The target is a gamma-glutamylcyclotransferase family protein from Chloroflexineae, possibly a single domain of it.

Target sequence: MRPFFVYGTLKRGQSNYARLLAGQTVSETPAWLPGAALYTAGPYPFLVRAVDLVPPGSTVFGELMEVAPAQYQPVLALLDELEDFMPGRAGNLYERVVITVQTATGPREAWVYVAGAGAEEAIRQGRLRFIAGGVW

Starting binder sequence: NELAEIMEDALKSFEKYIKFFKKNNGSKDLAILEKKKDRLKFYVDNDKDDDDIKYELKKFLKKLMKVFEKLNLKEYKSAPKIFKKIYDKI

Predicted complex (target, then binder):
Amino acid sequence: MRPFFVYGTLKRGQSNYARLLAGQTVSETPAWLPGAALYTAGPYPFLVRAVDLVPPGSTVFGELMEVAPAQYQPVLALLDELEDFMPGRAGNLYERVVITVQTATGPREAWVYVAGAGAEEAIRQGRLRFIAGGVW
Amino acid sequence: NELAEIMEDALKSFEKYIKFFKKNNGSKDLAILEKKKDRLKFYVDNDKDDDDIKYELKKFLKKLMKVFEKLNLKEYKSAPKIFKKIYDKI
């Protein structure tokens, strides 16, 4: 089962961890993604990897959430609903993609909800605030 | 403008029930609804056209109706009808 890299409201101590992930995970470890940046419109962040939106040396810090097999499909469905992600639909505000993230024990492939095209366009128009340091 | 009034009605109706969601084991559904509310605000703040806002507002109201049907709370069995009336204005 592929883990989830979370960097915003789903991190431990953040609003949606207790409501959606607590009790569903078998592992929760620090992870980070070099070449990425965070932007926000207020209550939650967007992760971007587009070269023009990522300052040199920018890294996003988060957590790798591993889910037990029995909870994997329910959690995947729940997070897709939270982020309003539909495979193949145009205009998703978040896209769910596979990215190799870094951990203290090496790289790991993970699901990541990244900014969709509309959110990236809003960033290019200066409508979202850059989060220096890559921590939500 | 008429769309803004409809959206305000929807959000005010949702706010009336937030405390009850927390008390009636609706925390996962509340997380989903709060994210949908924030998405609506994002679309308005970023000048999405009315059709995009209407689509998202319909999805928000549909989710609200489904949540109340699932929770099946006697005290609030009229809530889906209230949300349906707002939905029908869109």
């Amino acid at each position: 089962m592929r883990p989830f890299f979370v960097y915003g409201t789903l991190k431990r101590g953040q609003s949606n961890y207790a409501r959606l992930l607590a009790g569903q995970t078998v592992s929760e470890t620090p992870a980070w993604l070099p070449g990425a940046a965070l932007y926000t419109a207020g209550p939650y962040p967007f992760l971007v990897r587009a070269v023009d939106l990522v300052p040199p040396g920018s890294t996003v810090f988060g957590e790798l959430m591993e889910v037990a097999p029995a909870q994997y499909q329910p959690v995947l469905a729940l997070l897709d609903e939270l982020e309003d992600f539909m495979p193949g639909r145009a205009g998703n505000l978040y896209e769910r993609v596979v990215i190799t993230v870094q951990t203290a024990t090496g790289p790991r492939e993970a699901w990541v909800y990244v900014a969709g095209a509309g959110a990236e366009e809003a960033i290019r128009q200066g409508r979202l605030r850059f989060i220096a340091g890559g921590v939500w | 403008n008429e769309l803004a009034e409809i959206m305000e009605d929807a959000l005010k109706s949702f706010e009336k029930y937030i405390k009850f969601f927390k008390k009636n084991n609706g925390s996962k559904d509340l997380a989903i609804l709060e994210k949908k509310k924030d998405r609506l605000k994002f679309y308005v703040d970023n000048d999405k056209d009315d059709d995009d806002i209407k689509y998202e507002l319909k999805k928000f109201l549909k989710k609200l109706m489904k949540v109340f049907e699932k929770l099946n709370l006697k005290e609030y069995k009229s809530a889906p009808k209230i949300f349906k009336k707002i939905y029908d204005k869109i």

All structures and binding effects described here are computed rather than measured, and they may be mistaken.

What happens with E34G, which replaces a glutamate in the binder's second helix that forms a salt bridge with the target's Arg19?

The variant ranks far worse than the starting design, which remains the reference, meaning the best design so far. Gly34 has no lasting contact with the target, although the binder's Phe42 gains one with target Ala119. Losing the charge pair probably accounts for part of the drop, and glycine's flexibility may also unsettle the helix.

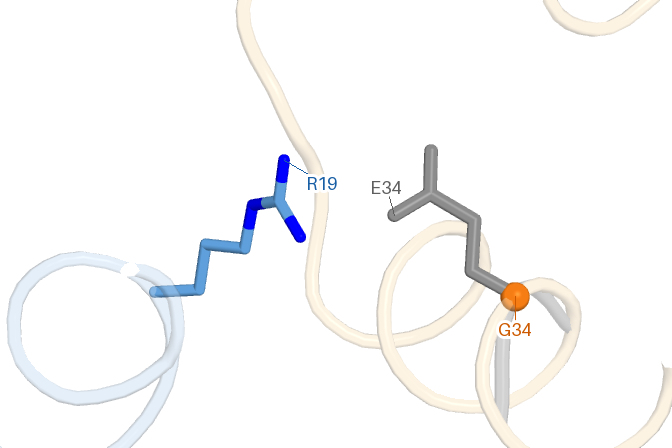
E34G and the target's Arg19, with the old side chain in gray, the new one in orange and the target's residues in blue. In every panel, a dashed line is a polar contact in that particular model; the text goes by what most predictions agree on, which may be fewer bonds.

How does Y55N fare, given that Tyr55, in the binder's third helix, only grazes the target's Arg89?

This replacement is favored by the calculation, and the variant becomes the reference. Asn55 does not engage the target, so no new contact explains the gain. Perhaps a small polar side chain suits this peripheral position better than a large ring with little to rest against.

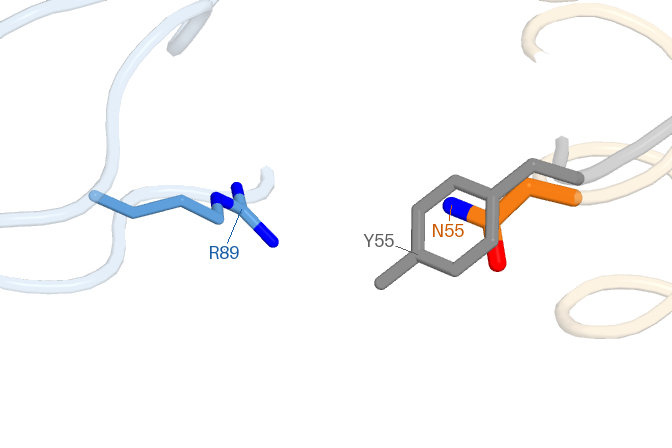
Close-up of Y55N with the target's Arg89.

What does L30N do to the design, where the binder's Leu30 sits in the second helix and brushes the target's Arg19?

It underperforms in silico, and Leu30 stays. Asn30 brushes Arg19 just as lightly, and the binder's Lys59 gains a packing contact with target Asp84. These contacts do not explain the decline. Asparagine is a poorer helix former than leucine, which may matter in the helix that carries most of the interface.

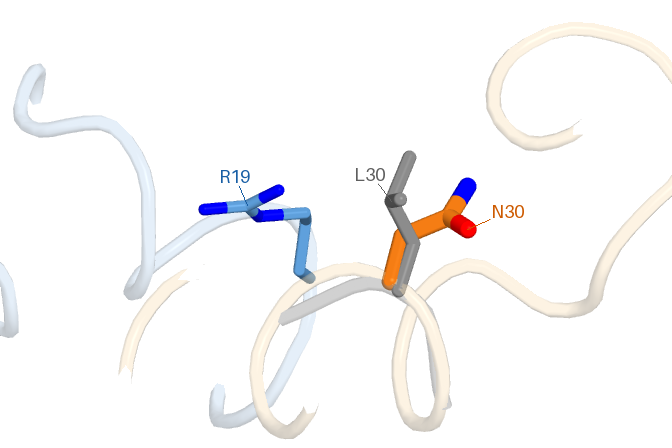
The L30N replacement beside target Arg19.

What is the effect of E34R, which reverses the charge of the binder glutamate paired with the target's Arg19?

The reversal is computed to be unfavorable and is not kept. Arg34 places a positive charge close to the positive Arg19, so a likely attraction becomes a likely repulsion.

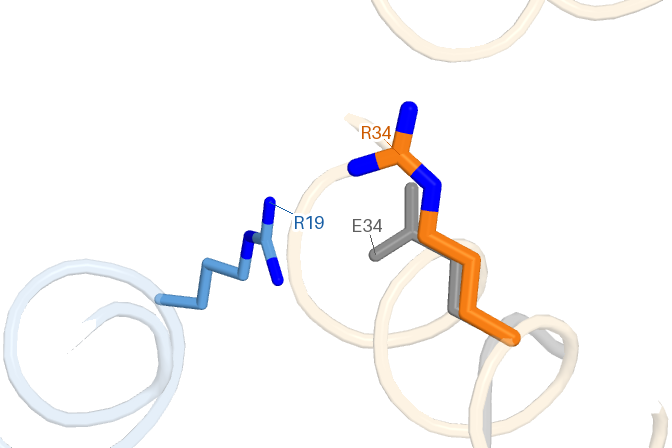
Binder position 34 in E34R, shown with the target's Arg19.

In the binder's third helix, Lys59 forms a salt bridge with target Asp84 but also lies near the like-charged target Arg89. How does K59V compare?

It ranks worse, leaving the reference unchanged. Val59 has neither interaction, while the binder's Phe42 picks up contacts with target Ala119 and Ala122. In this design, the bridge may be worth more than the relief from repulsion, though valine's modest fit to helices could also contribute.

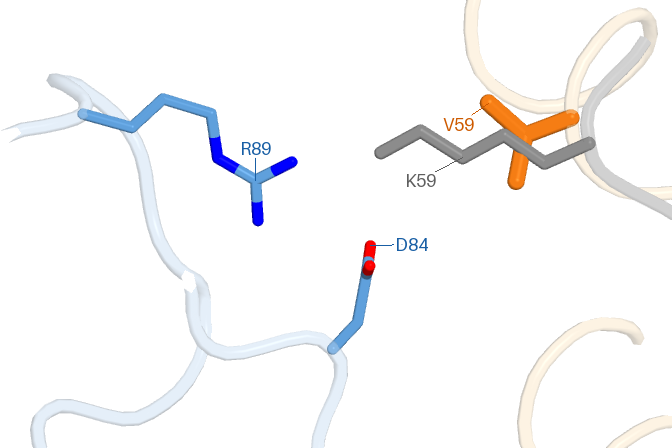
K59V with Asp84 and Arg89 of the target.

What comes of Y43F, which removes the hydroxyl from a tyrosine in the binder's second helix that lightly touches target Gly91 and Leu93?

The variant ranks about level with the reference, so Tyr43 is retained. Phe43 makes no persistent contact, and the binder's Ile32 loses its contact with target Leu82. Neither the hydroxyl nor these contacts seem to contribute much.

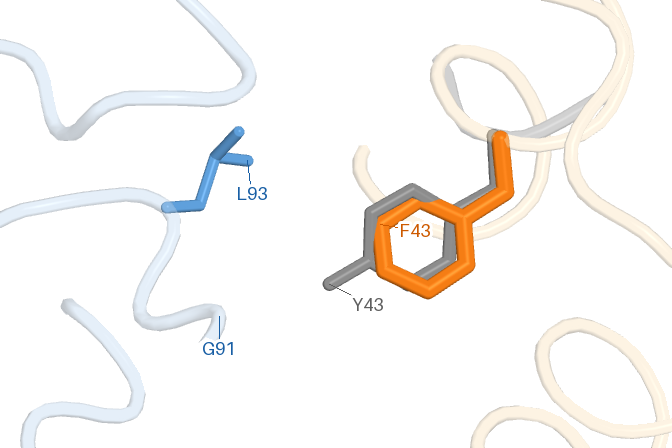
Close-up of Y43F with the target's Gly91 and Leu93.

How does L30V do, putting a shorter hydrophobic side chain in place of the binder leucine that skims the target's Arg19?

The calculation disfavors it, and it is set aside. Val30 still skims Arg19, and the binder's Lys22 now comes close to that same positive residue. Valine and asparagine differ in polarity, but both suit helices less well than leucine, so support for the helix is a plausible explanation for both results.

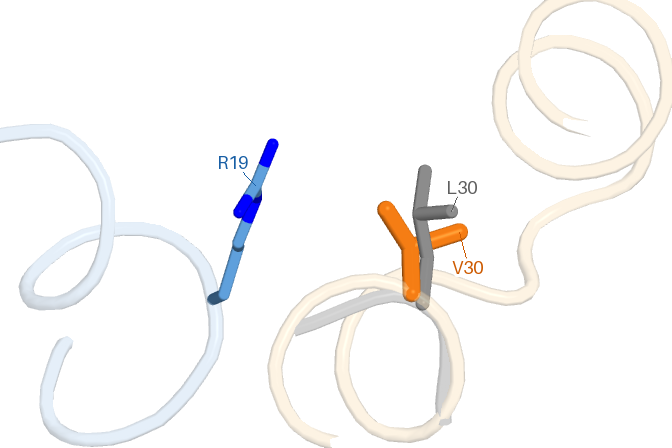
The L30V replacement next to target Arg19.

Lys35, in the binder's second helix, lies against target Tyr44 and Leu82 and forms a salt bridge with target Glu83. What follows from K35E?

This variant underperforms by a wide margin in silico, so Lys35 stays. Glu35 keeps only the Leu82 contact. The losses spread along the helix, as the binder's Ser27 and Glu34 part from target Arg19 and its Lys28 parts from target Leu20. Lysine probably suits the site because its long hydrocarbon stem meets nonpolar surfaces while its tip pairs with Glu83, which a glutamate would repel.

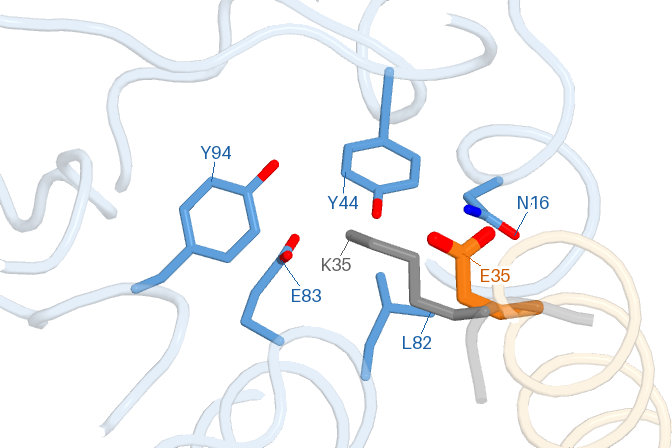
K35E among the target's Asn16, Tyr44, Leu82, Glu83 and Tyr94.

What about E34W, which puts a large aromatic ring where the binder's glutamate bridges to target Arg19?

It ranks worse than the reference and is dropped. Trp34 makes only glancing contact with Arg19, though the binder's Leu30 settles more closely against that arginine. Tryptophan can stack with arginine, but here it apparently offers no substitute for a negative charge.

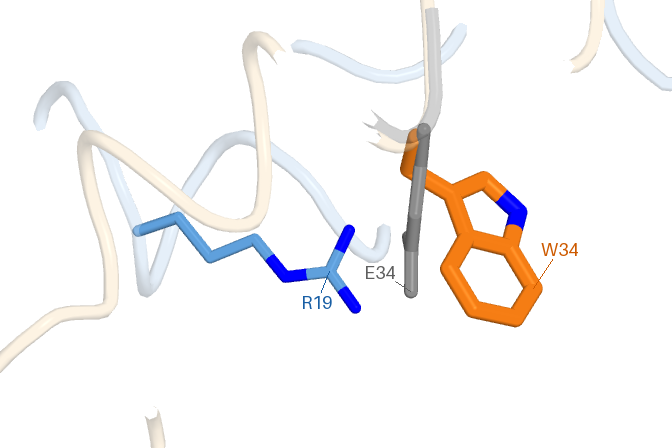
Close-up of E34W with the target's Arg19.

Asp38, in the binder's second helix, rests against the target's Pro43 and Tyr44. What does D38F bring about?

The variant outperforms the reference in silico and takes its place, carrying both Y55N and D38F. Phe38 keeps the old contacts and also reaches target Ala41 and Phe46. The binder's Lys35 gains packing contacts with target Glu83 and Tyr94, while its Asn46 loses touch with target Arg127. This patch is largely nonpolar and aromatic, so a phenyl ring probably suits it better than a carboxylate, which is costly to shield from water.

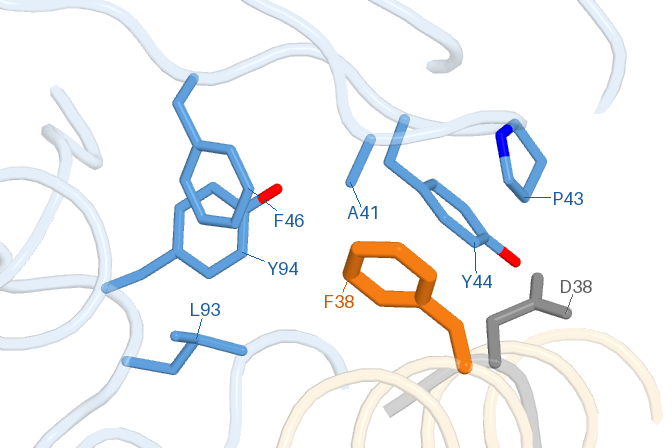
D38F with the target's Ala41, Pro43, Tyr44, Phe46, Leu93 and Tyr94.

With Phe38 in place, how does K59S fare, replacing the binder lysine that pairs with target Asp84 and sits near target Arg89?

The calculation shows no clear preference, and Lys59 is kept. Ser59 stays clear of the target, giving up both the salt bridge and the like-charge encounter. The two may roughly cancel in this design.

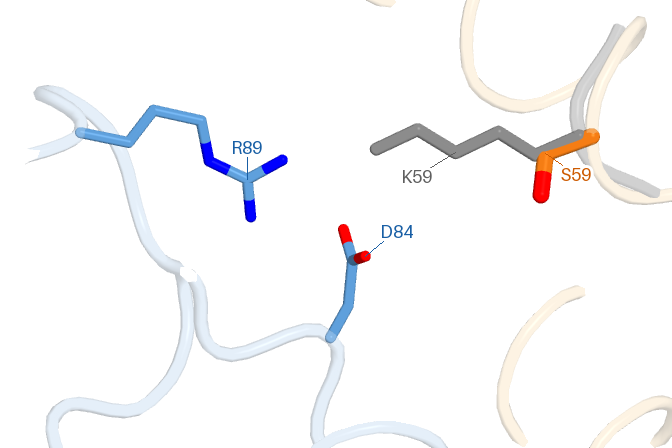
The K59S replacement with target Asp84 and Arg89.

Phe42, in the binder's second helix, nestles among the target's Ala41, Phe46, Leu93, Ala119 and Leu128. What is the result of F42A?

The replacement is computed to be strongly unfavorable, and Phe42 stays. Ala42 holds none of those contacts, and its neighbors are affected too. The binder's Phe38 loses target Phe46, its Lys35 no longer lies snugly against target Glu83, and its Arg39 loses a hydrogen bond to the backbone of target Leu82. The ring probably acts as an anchor, filling a hydrophobic pocket and positioning the helix for these other interactions.

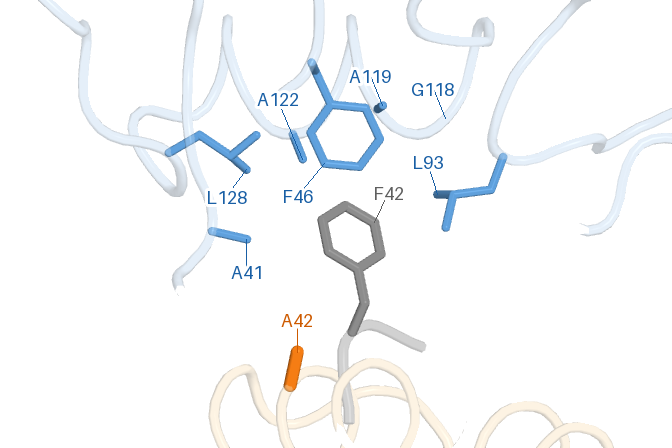
F42A with target residues including Ala41, Phe46, Leu93, Ala119 and Leu128.

How does the design respond to K28A, which shortens a lysine in the binder's second helix that leans on target Leu20 and Leu78?

Its rank is essentially unchanged, and the reference stands. Ala28 still meets Leu78 but no longer Leu20, while the binder's Leu30 draws closer to target Arg19. A small, helix-friendly side chain appears sufficient here, and the lysine's charge seems dispensable.

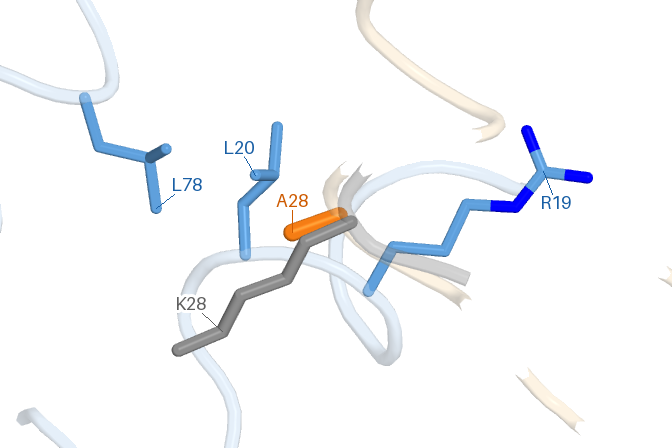
Close-up of K28A with the target's Arg19, Leu20 and Leu78.

What happens when F42L puts a leucine in place of the binder ring that touches target Ala41, Phe46, Leu93, Ala119 and Leu128?

The variant is disfavored by the calculation, though less heavily than F42A, and it is not kept. Leu42 touches only target Gly118 and Ala119. Elsewhere, the binder's Lys28 and Lys36 form salt bridges with target Glu81 and Asp84, respectively, and its Lys35 reaches target Leu93. Meanwhile its Ser27 and Ala31 leave target Arg19, and Ala31 also leaves target Leu20. Hydrophobicity alone seems insufficient, and the pocket probably needs the size and flat shape of the ring.

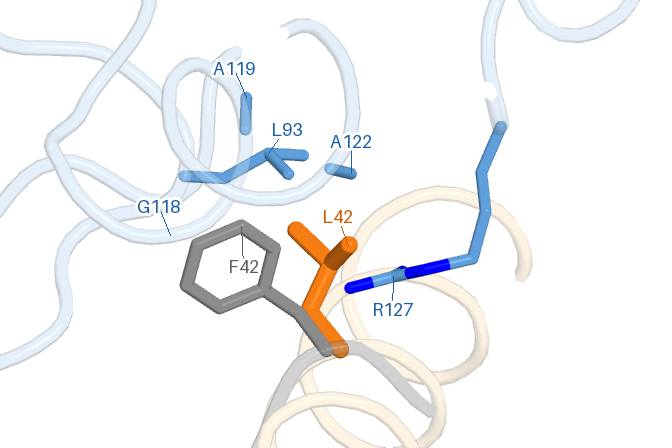
F42L, with the old binder overlaid on the new pose, and the target's Leu93, Gly118, Ala119, Ala122 and Arg127.

How does E34D compare, shortening the binder's acidic side chain that pairs with target Arg19?

It is computed to be about neutral, so Glu34 remains. Asp34 preserves the salt bridge. Since glycine, arginine and tryptophan all rank worse at this position, the negative charge appears to matter more than the exact length of the side chain.

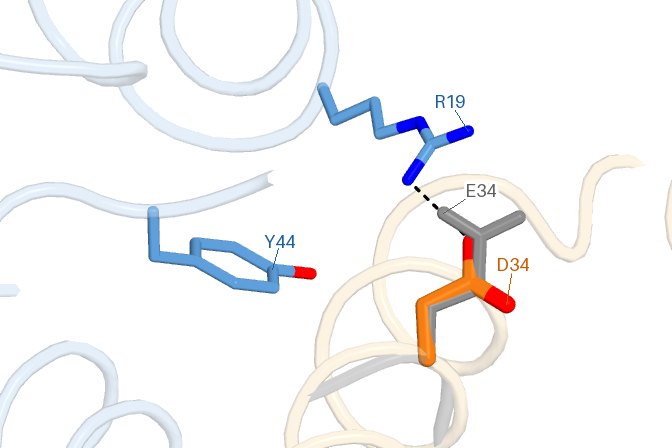
The E34D replacement with target Arg19 and Tyr44.

What does K59V do in the reference that contains Phe38, where the binder's Lys59 still bridges to target Asp84 near target Arg89?

This time the variant performs on a par with the reference in silico, and Lys59 is again retained. Val59 has no stable contact with the target, just as before. Phe38 may make the interface less dependent on this bridge, which would also fit the K59S result, but the contacts do not settle why the outcomes differ. A replacement's effect can depend on the design that receives it.

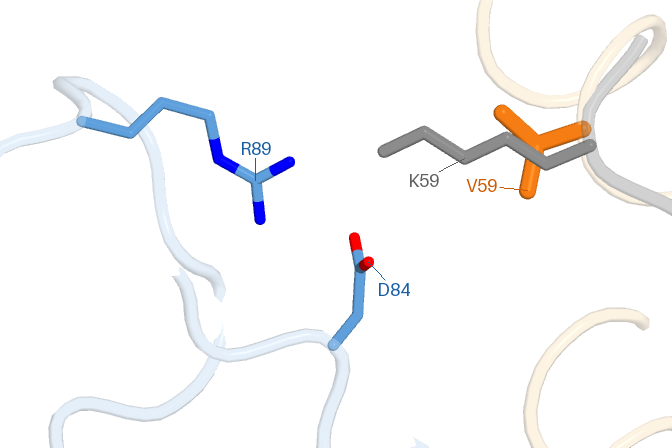
K59V in the Phe38 design, shown with the target's Asp84 and Arg89.

Asp47, in the loop after the binder's second helix, forms a salt bridge with the target's Arg127. How does D47Y turn out?

It ranks far worse, and Asp47 stays. Tyr47 finds no lasting partner, and the binder shifts on the target. Its Lys35 now reaches target Leu93 and hydrogen-bonds to the backbone of target Leu82, and its Lys36 pairs with target Asp84. At the far end of the helix, its Ser27 leaves target Arg19 and its Lys28 leaves target Leu20 and Leu78. The bridge to Arg127 probably helps hold the binder in register, though aspartate may also help shape the loop.

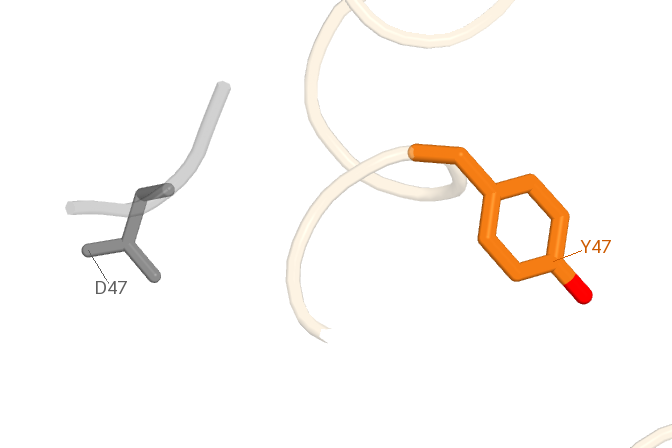
D47Y, with the old binder overlaid on the new pose and no target residue near enough to be drawn.

What is the effect of S27F, which enlarges a serine in the binder's second helix that sits against target Arg19?

The calculation neither favors nor disfavors it, so Ser27 is kept. Phe27 lies against the same arginine and finds no further partner. Unlike Phe38, this ring apparently has no nonpolar patch to cover.

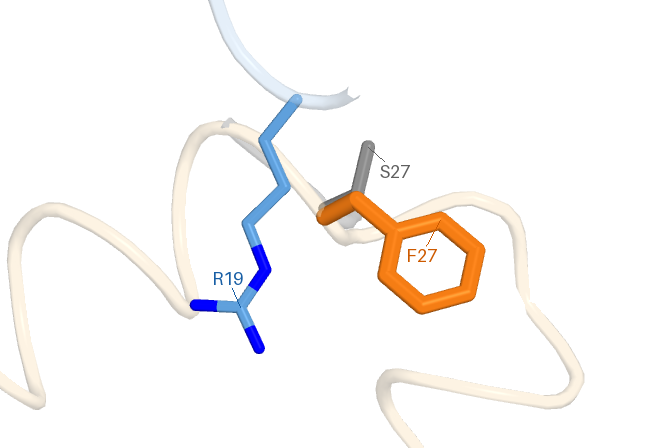
Close-up of S27F with the target's Arg19.

And what of I90L, at the binder's C-terminus, where Ile90 has no regular contact with the target?

The variant ranks about the same and is not adopted. Leu90 also stays off the target, and exchanging similar side chains outside the interface would be expected to matter little.

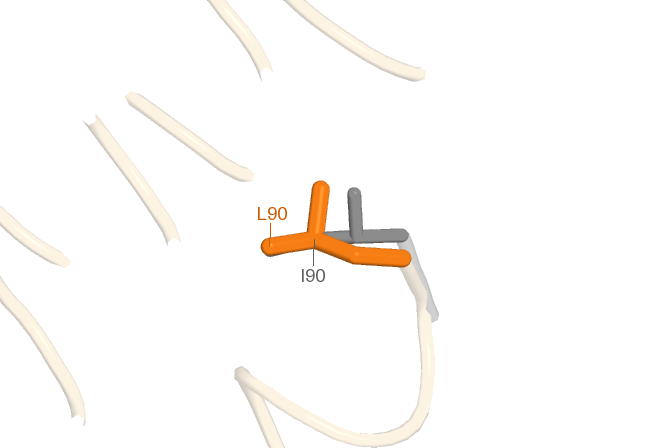
The I90L replacement, with no target residue close enough to be shown.

Which design comes out best overall?

It is the one carrying Y55N and D38F. It ranks far better than the starting design, and its interface is predicted with confidence.

Final binder sequence: NELAEIMEDALKSFEKYIKFFKKNNGSKDLAILEKKKFRLKFYVDNDKDDDDIKNELKKFLKKLMKVFEKLNLKEYKSAPKIFKKIYDKI

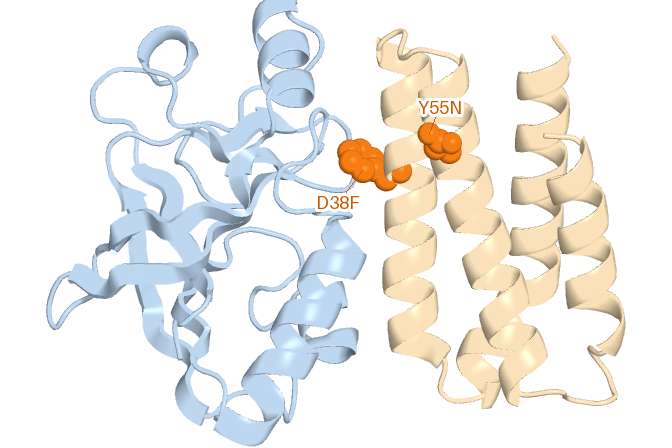
The whole final complex, with the target in pale blue, the binder in pale orange and the side chains that differ from the start as orange spheres.

What, then, does this target want from a binder?

The predictions favor a helix with an aromatic core and well-placed charges around it. Phenylalanine at binder position 42 fills the pocket lined by target Ala41, Phe46, Leu93, Ala119 and Leu128, and another at 38 covers the neighboring patch around target Pro43 and Tyr44. The calculation also favors glutamate or aspartate at binder position 34 for target Arg19, lysine at 35 for target Glu83 and its nonpolar neighbors, and aspartate at 47 for target Arg127. The binder's Arg39, Asp45 and Lys63 make polar contacts with target Leu82, Arg127 and Glu81, respectively, but their importance is untested.

At the binder's margins, leucine is preferred to asparagine or valine at position 30, and asparagine to tyrosine at 55. Positions 27, 28, 43 and 90 tolerate the replacements tried, as does 59 once Phe38 is present. The changes to avoid, according to the predictions, are shrinking the ring at 42, removing the negative charge at 34, making 35 acidic and putting a bulky neutral residue in place of Asp47.